Variants of an antibody Fv against the regulator of nucleoside diphosphate kinase

The target was the regulator of nucleoside diphosphate kinase, a small bacterial protein. The site combined strands, loops and short stretches of helix, and offered both hydrophobic and charged side chains. Every structure and binding outcome here came from computational prediction, and none was measured.

The target sequence: MPPSILVSSHDLARLEAMLESSALNNHPAAAALADELGRARVVPPDQIPGDVVTMHSRIECEDELHGERHTLTLVYPHEADVQHSRISVLAPVGTALLGLSVGQSIDWRAPGGRDLRLRVTAVHDQPEAAGDFRR

The starting Fv: VH: QVQLQESGPGLVKPSQTLSLTCSFSGFSLSPNSVAVGWIRQPSGKGLEWLAHIYHDDDKNYNPSLKSRLTISKDTSKNQVSLKITSVTAADTAVYFCARIFTLGLQFLSWGQGTLVTVSS VL: DIQMTQSTSSLSASVGDRVTITCRASQSVKPFLNWYQQKPGKAVKLLIYWLSDLVSGVPSRFSGSGSGTDYTLTISSLQQEDFATYFCQQLESEVLTFGQGTKLEIK

Computed backbone of the complex, before any changes:
Amino acid sequence: MPPSILVSSHDLARLEAMLESSALNNHPAAAALADELGRARVVPPDQIPGDVVTMHSRIECEDELHGERHTLTLVYPHEADVQHSRISVLAPVGTALLGLSVGQSIDWRAPGGRDLRLRVTAVHDQPEAAGDFRR
Amino acid sequence: QVQLQESGPGLVKPSQTLSLTCSFSGFSLSPNSVAVGWIRQPSGKGLEWLAHIYHDDDKNYNPSLKSRLTISKDTSKNQVSLKITSVTAADTAVYFCARIFTLGLQFLSWGQGTLVTVSS
Amino acid sequence: DIQMTQSTSSLSASVGDRVTITCRASQSVKPFLNWYQQKPGKAVKLLIYWLSDLVSGVPSRFSGSGSGTDYTLTISSLQQEDFATYFCQQLESEVLTFGQGTKLEIK
């Protein structure tokens, strides 16, 4: 049984509002994210640990199978910018990383059939750690 | 700034091996979120993915062409090469290389392309 | 292999028109679908990735959407610089495939 993810109550409210949009009806990524949020442990923004991937966090992770390092920022879909590593929470890798803590790993199959084991190695610029509970 | 440039022979005779080189700057094939791939376009036709290569020498080939394709890299030179053996007129195309974001497989930056004609 | 079909090979339109370009997949690829723009003598340009995410710097008149196996690129008010060939691409499977392209021409 996979462990529950941690989500701030602020992020949960915004993500749920996003998922209620008619534009996301029947979206496979939206269904997967909704399912994960249904199992999430919810904490107030001022109580979320600084090593948890939250919305707008900048994340470092390592692919343990290939020795690759990845830096990306988790964002809402309208903020996505793949050329600057701003990855939508609805992108498959974004959904997989939301709510993980430093030291946790996931097995993930990338587009094009490449198997990865991504371990979160750092969380930077987490809004909650800087006292920004409304971003 | 990311740049990619293809170079190739221009003209190749049937049955020979076509060799292409992609030289790039503004990024490297180090252990990061980058791969380099090859795409071709016959005249007046659509785009066809050929192959791509990762920093750790992992490779994906279009299976319809796999027996004739070899992709390789020279990381110290920021180059990726493609060979196509036993060429025919069907291999006449513009050949592009592109930088690929590995976590989402987006072809972010493309070279201008190089025309290769297979003719007697 | 997943086949991508752009049934319209060319479209004629005038500046200011709303234009829709359609791509059909042999099975659902949502959200793993990209759109590219190609102009003669220019590098191919990624416009939209993962169905609807706009590349930074691409004008907001471009949008992408999809339902079932049908995917669309929409240009809300066509500009002179938008006359080009547009390709969809799926990345759901290990074998990456493009549509045949739709050439958008000035009327």

Binder residues carry H: or L: for the heavy or light chain, and target residues have no prefix. Numbering runs sequentially along each chain and follows no antibody scheme.

In the starting model, CDR-H3 laid hydrophobic side chains against V82, I87, V93 and P111. CDR-H1 hydrogen-bonded to R69 and H70, while CDR-H2 met R114 with a tyrosine and two aspartates. The light chain added aromatic contacts with V82, A91, P92 and P111. Each mutant was built on, and compared with, the best design so far, which I call the reference.

With H:S33Q, in CDR-H1, the prediction was that binding stayed about the same. The serine had rested against H70 and hydrogen-bonded to it. Glutamine still touched H70 but made its hydrogen bond to S85. Elsewhere, H:T102 gained a hydrogen bond to E68 and H:L103 reached W108, while H:D56 lost its salt bridge to R114. These changes seem to have roughly cancelled, and the starting design remained the reference.

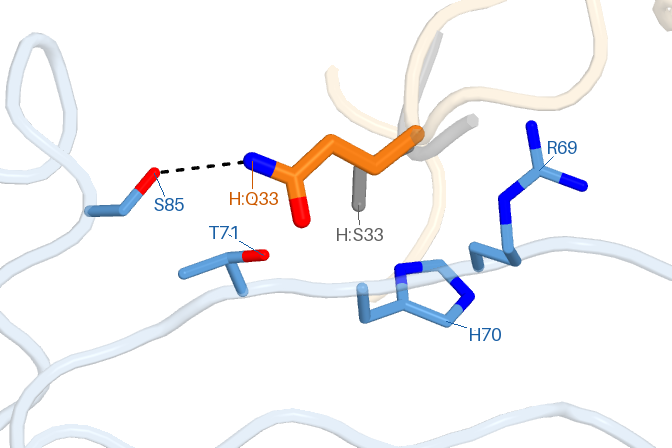
H:S33Q is shown near R69, H70 and S85, with the old side chain in gray, the new one in orange and target residues in blue. These views use one predicted model apiece and draw its polar contacts as dashes; the text follows the consensus of the predictions, so the two can differ.

When H:S33A was applied instead, predicted binding stayed flat. Alanine kept the contact with H70 but had no hydroxyl for the hydrogen bond. H:T102 again bonded to E68, and the model lost the H:D56 salt bridge along with the contacts of H:F101 with I87 and L:L91 with P111. I inferred that the serine's hydrogen bond was dispensable, though the edit was not kept.

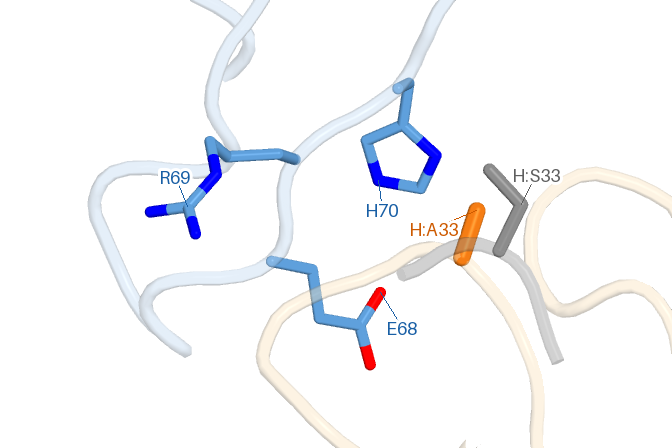
H:S33A is shown beside E68, R69 and H70.

Given H:S33W together with L:E94L, in CDR-L3, predicted binding dropped steeply. In the reference, H:S33 had sat against H70 and L:E94 had only grazed G112 and G113. The mutant could not be placed reliably on the target, so there were no new contacts to read. An indole might have been too bulky beside H70, but this pair alone could not separate the two edits. Neither was carried forward.

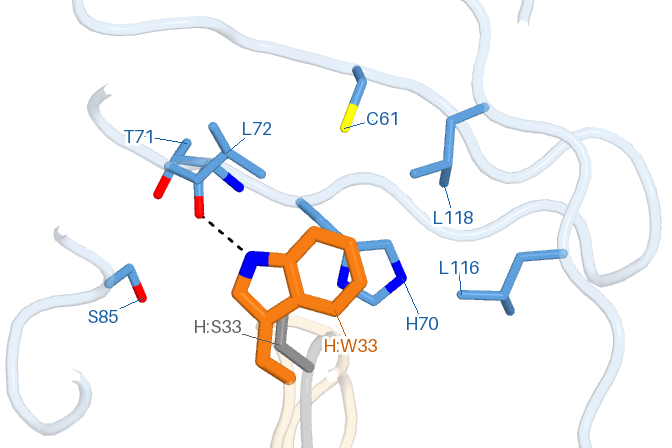
H:S33W is shown with target residues including H70, L72, S85 and L116.

For H:H55Y, in CDR-H2, the computed affinity came back level. Histidine had hydrogen-bonded to the H66 backbone and leaned on E68, whereas the larger tyrosine found no lasting partner. Across the interface, L:S52 gained a hydrogen bond to H27. Either that compensated or the histidine's contacts had been worth little. The reference kept its histidine.

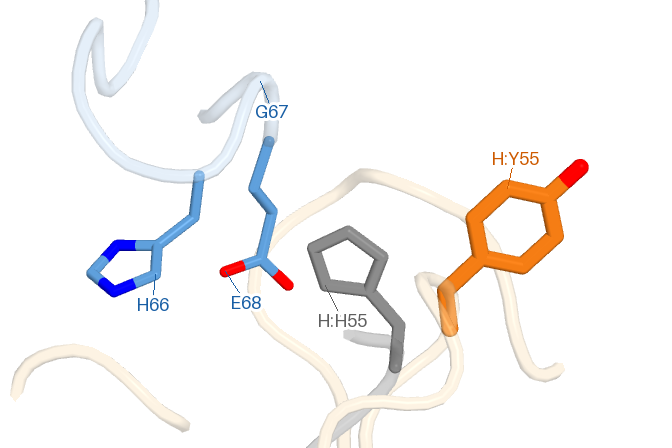
H:H55Y is shown next to H66, G67 and E68.

My reading of the prediction for L:E94L alone was that it left binding unchanged. Leucine settled against G112 and G113, which the glutamate had barely reached, but covering this glycine pair brought no evident benefit, and the edit was not kept. Its harmlessness pointed to H:S33W as the likely cause of the earlier collapse, although that tryptophan was never tried by itself.

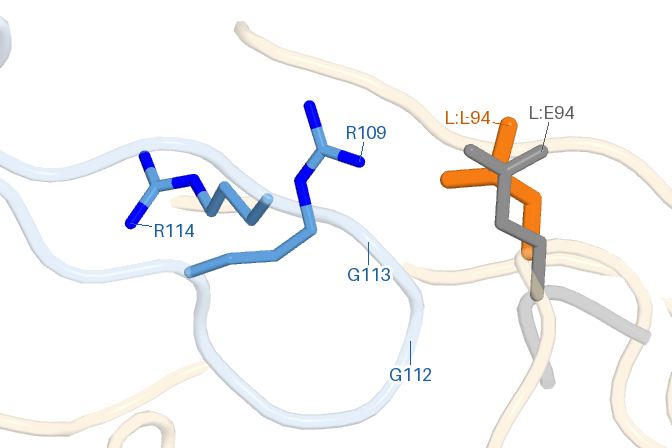
L:E94L is shown with R109, G112, G113 and R114.

With L:E94S applied, modelled binding again held steady. The short serine only brushed G112, and H:L103 picked up a contact with W108. Acidic, hydrophobic and small polar side chains had now fared alike here, suggesting that the target asked little of this position. The glutamate stayed.

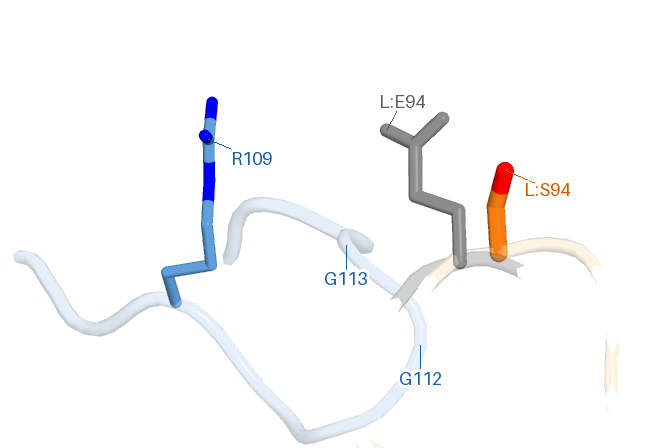
L:E94S is shown with R109, G112 and G113.

Predicted binding to the target, given H:N60W in CDR-H2, rose. Asparagine had scarcely touched G112, but tryptophan reached far enough to lie against G113 and R114. A broad indole suits both the exposed backbone of a glycine and the long side chain of an arginine, and that added surface probably explained the gain. L:L91 lost its contact with P111 in this model. The mutant became the reference.

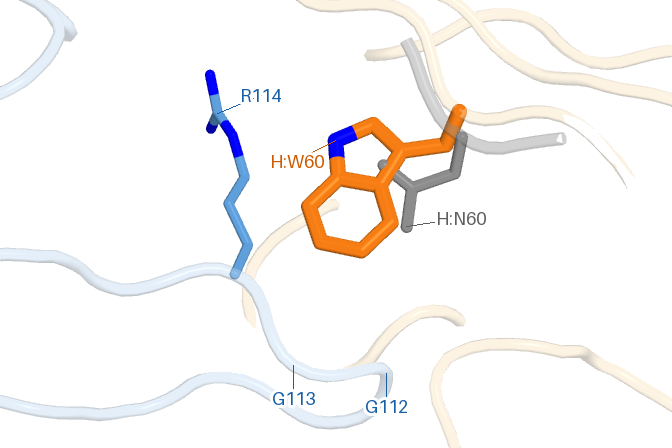
H:N60W is shown alongside G112, G113 and R114.

The affinity prediction for H:Q106M, in CDR-H3, was flat. Methionine made a proper nonpolar contact with V82, which glutamine had only skimmed, and L:L91 returned to P111. Both changes looked favorable, so the contacts did not explain the lack of improvement. The edit was left behind.

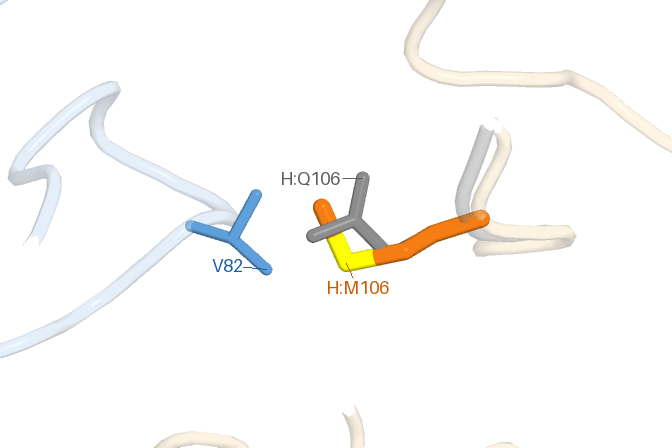
H:Q106M is shown next to V82.

Judging from the prediction, L:K30G in CDR-L1 and L:V55F in CDR-L2 together strengthened binding. In the reference, the lysine had only grazed N26 and P28, and glycine kept a faint touch on P28. The valine had hardly reached Q83, whereas phenylalanine lay against both V82 and Q83. Around them, L:P31 met A29, L:L51 met H27 and L:Y49 hydrogen-bonded to the V82 backbone, while L:S56 lost its contact with D81. The ring may have filled space that valine could not, and removing the lysine may have let the light chain settle closer. Neither edit was tried alone, so the credit belonged to the pair, and both entered the reference.

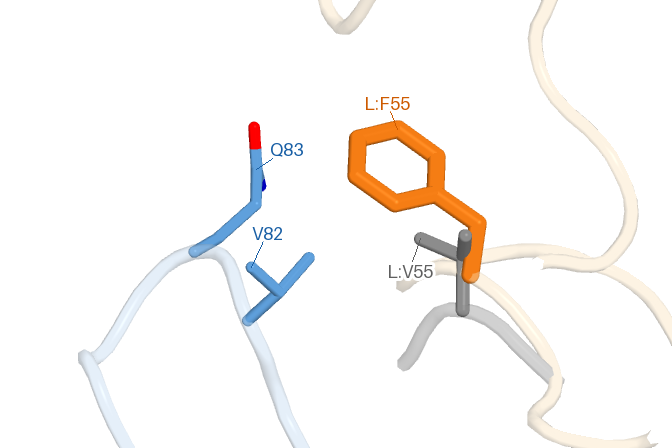
L:V55F is shown with V82 and Q83.

When L:F55Y followed, predicted binding stayed where it was. Tyrosine covered V82 and Q83 just as phenylalanine had, and its hydroxyl found no new partner. The ring they share apparently did the same job in both, and phenylalanine was retained.

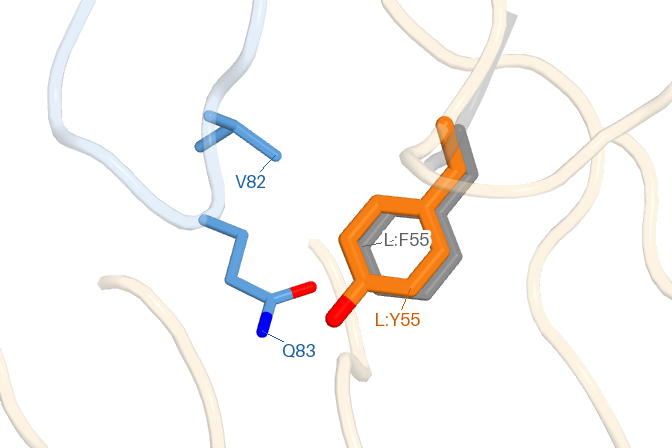
L:F55Y is shown with V82 and Q83.

Modelled binding, given L:L91T in CDR-L3, went up. In the current reference, leucine touched P111 and made a backbone-to-backbone hydrogen bond with G112. Threonine kept that bond and gave up the P111 contact, so the contacts did not account for the gain. A smaller, more polar side chain may have sat more comfortably in the loop, but that was conjecture. This mutant became the reference.

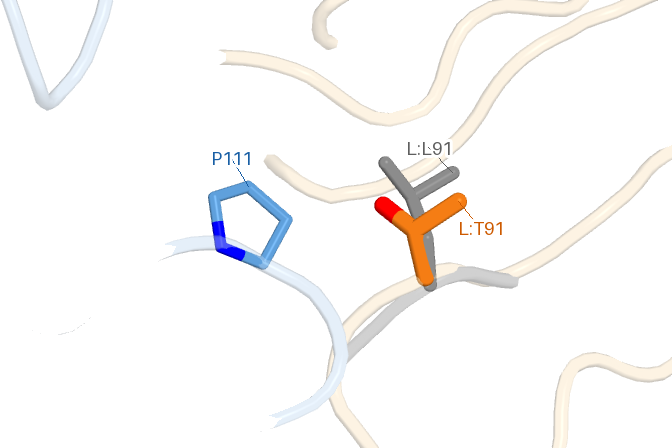
L:L91T is shown beside P111.

For H:D58S, in CDR-H2, computed affinity registered no real change. Aspartate had formed a salt bridge with R114, and serine made no consistent contact with the target. H:D56 also lost its own bridge to R114, along with its close approach to the like-charged E68. Relief of that repulsion may have offset the losses, or the bridges may have been worth little, as is common for ion pairs exposed to water. The aspartate was kept.

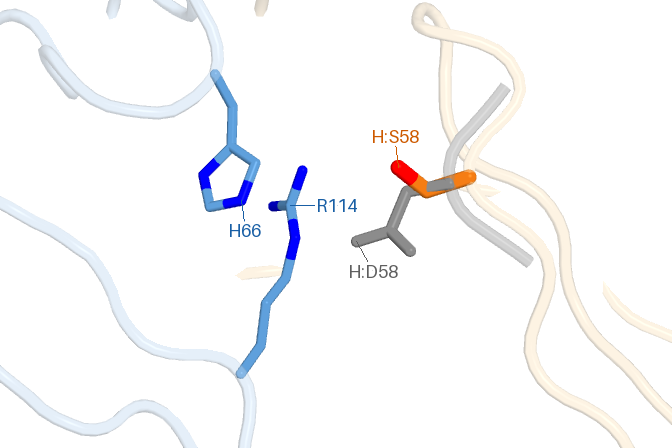
H:D58S is shown with H66 and R114.

I read the prediction for H:N32S in CDR-H1, combined with L:S93G in CDR-L3, as leaving binding unchanged. Before and after, the heavy-chain position only skirted E68, R69 and H70, and the light-chain position lightly touched G112. Both seemed too peripheral for this trimming to matter, and neither edit was adopted.

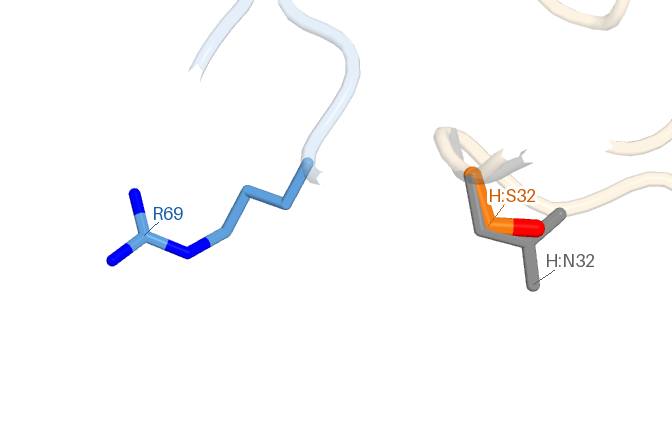
H:N32S is shown next to R69.

Once H:Y54W was applied in CDR-H2, predicted binding went down. Tryptophan lay against R114 as tyrosine had, but H:H55 lost a hydrogen bond to E68 and L:P31 came away from A29. H:D56 also moved clear of E68, which evidently was not enough to compensate. Since H:H55 had earlier been replaced without cost, I suspected that the larger ring had disturbed the seating of the Fv more broadly. The reference kept its tyrosine.

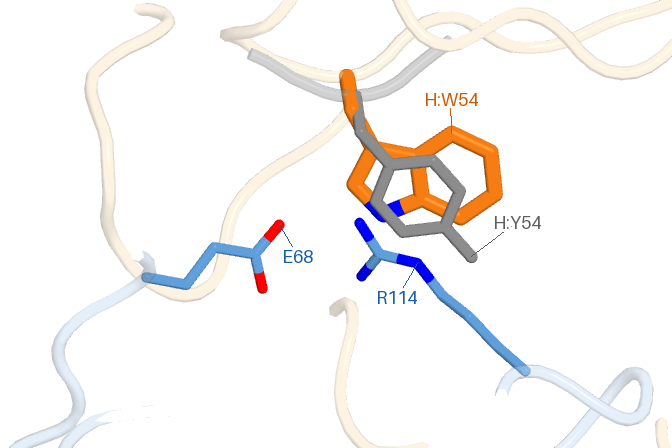
H:Y54W is shown with E68 and R114.

The best design of the series carried H:N60W, L:K30G, L:V55F and L:L91T. It was predicted to bind far better than the starting Fv, and its interface was modelled with confidence.

Its sequence: VH: QVQLQESGPGLVKPSQTLSLTCSFSGFSLSPNSVAVGWIRQPSGKGLEWLAHIYHDDDKWYNPSLKSRLTISKDTSKNQVSLKITSVTAADTAVYFCARIFTLGLQFLSWGQGTLVTVSS VL: DIQMTQSTSSLSASVGDRVTITCRASQSVGPFLNWYQQKPGKAVKLLIYWLSDLFSGVPSRFSGSGSGTDYTLTISSLQQEDFATYFCQQTESEVLTFGQGTKLEIK

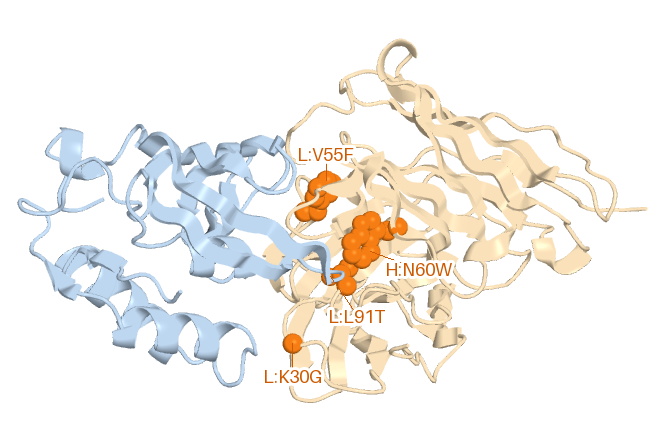
The whole final complex is shown with the target in pale blue, the binder in pale orange and the side chains that differ from the start as orange spheres.

Taken together, the predictions favored a binder that covered the target's nonpolar surface with hydrophobic and aromatic side chains. In the best design, H:F101 lay on V82 and I87, H:L103 on H70 and V93, and H:L105 on P111. L:F32 met P92 and P111, L:Y49 met V82, and L:W50 spanned I87, A91, P92 and V93. These positions were never varied, so their importance was inferred from contacts alone. Backbone hydrogen bonds from H:P31 to R69 and from L:T91 to G112 accompanied them.

Among the edited positions, the predictions favored tryptophan at H:60 against R114, tyrosine over tryptophan at H:54, and threonine over leucine at L:91. They also favored an aromatic ring at L:55, either phenylalanine or tyrosine, over V82 and Q83, in combination with glycine at L:30. They were largely indifferent to the substitutions at L:94, to the salt bridges with R114, and to the hydrogen bonds made by H:S33 and H:H55. The thing to avoid appeared to be excess bulk where the heavy chain already met the target: tryptophan at H:54, and probably also at H:33, where serine, alanine and glutamine were all tolerated beside H70.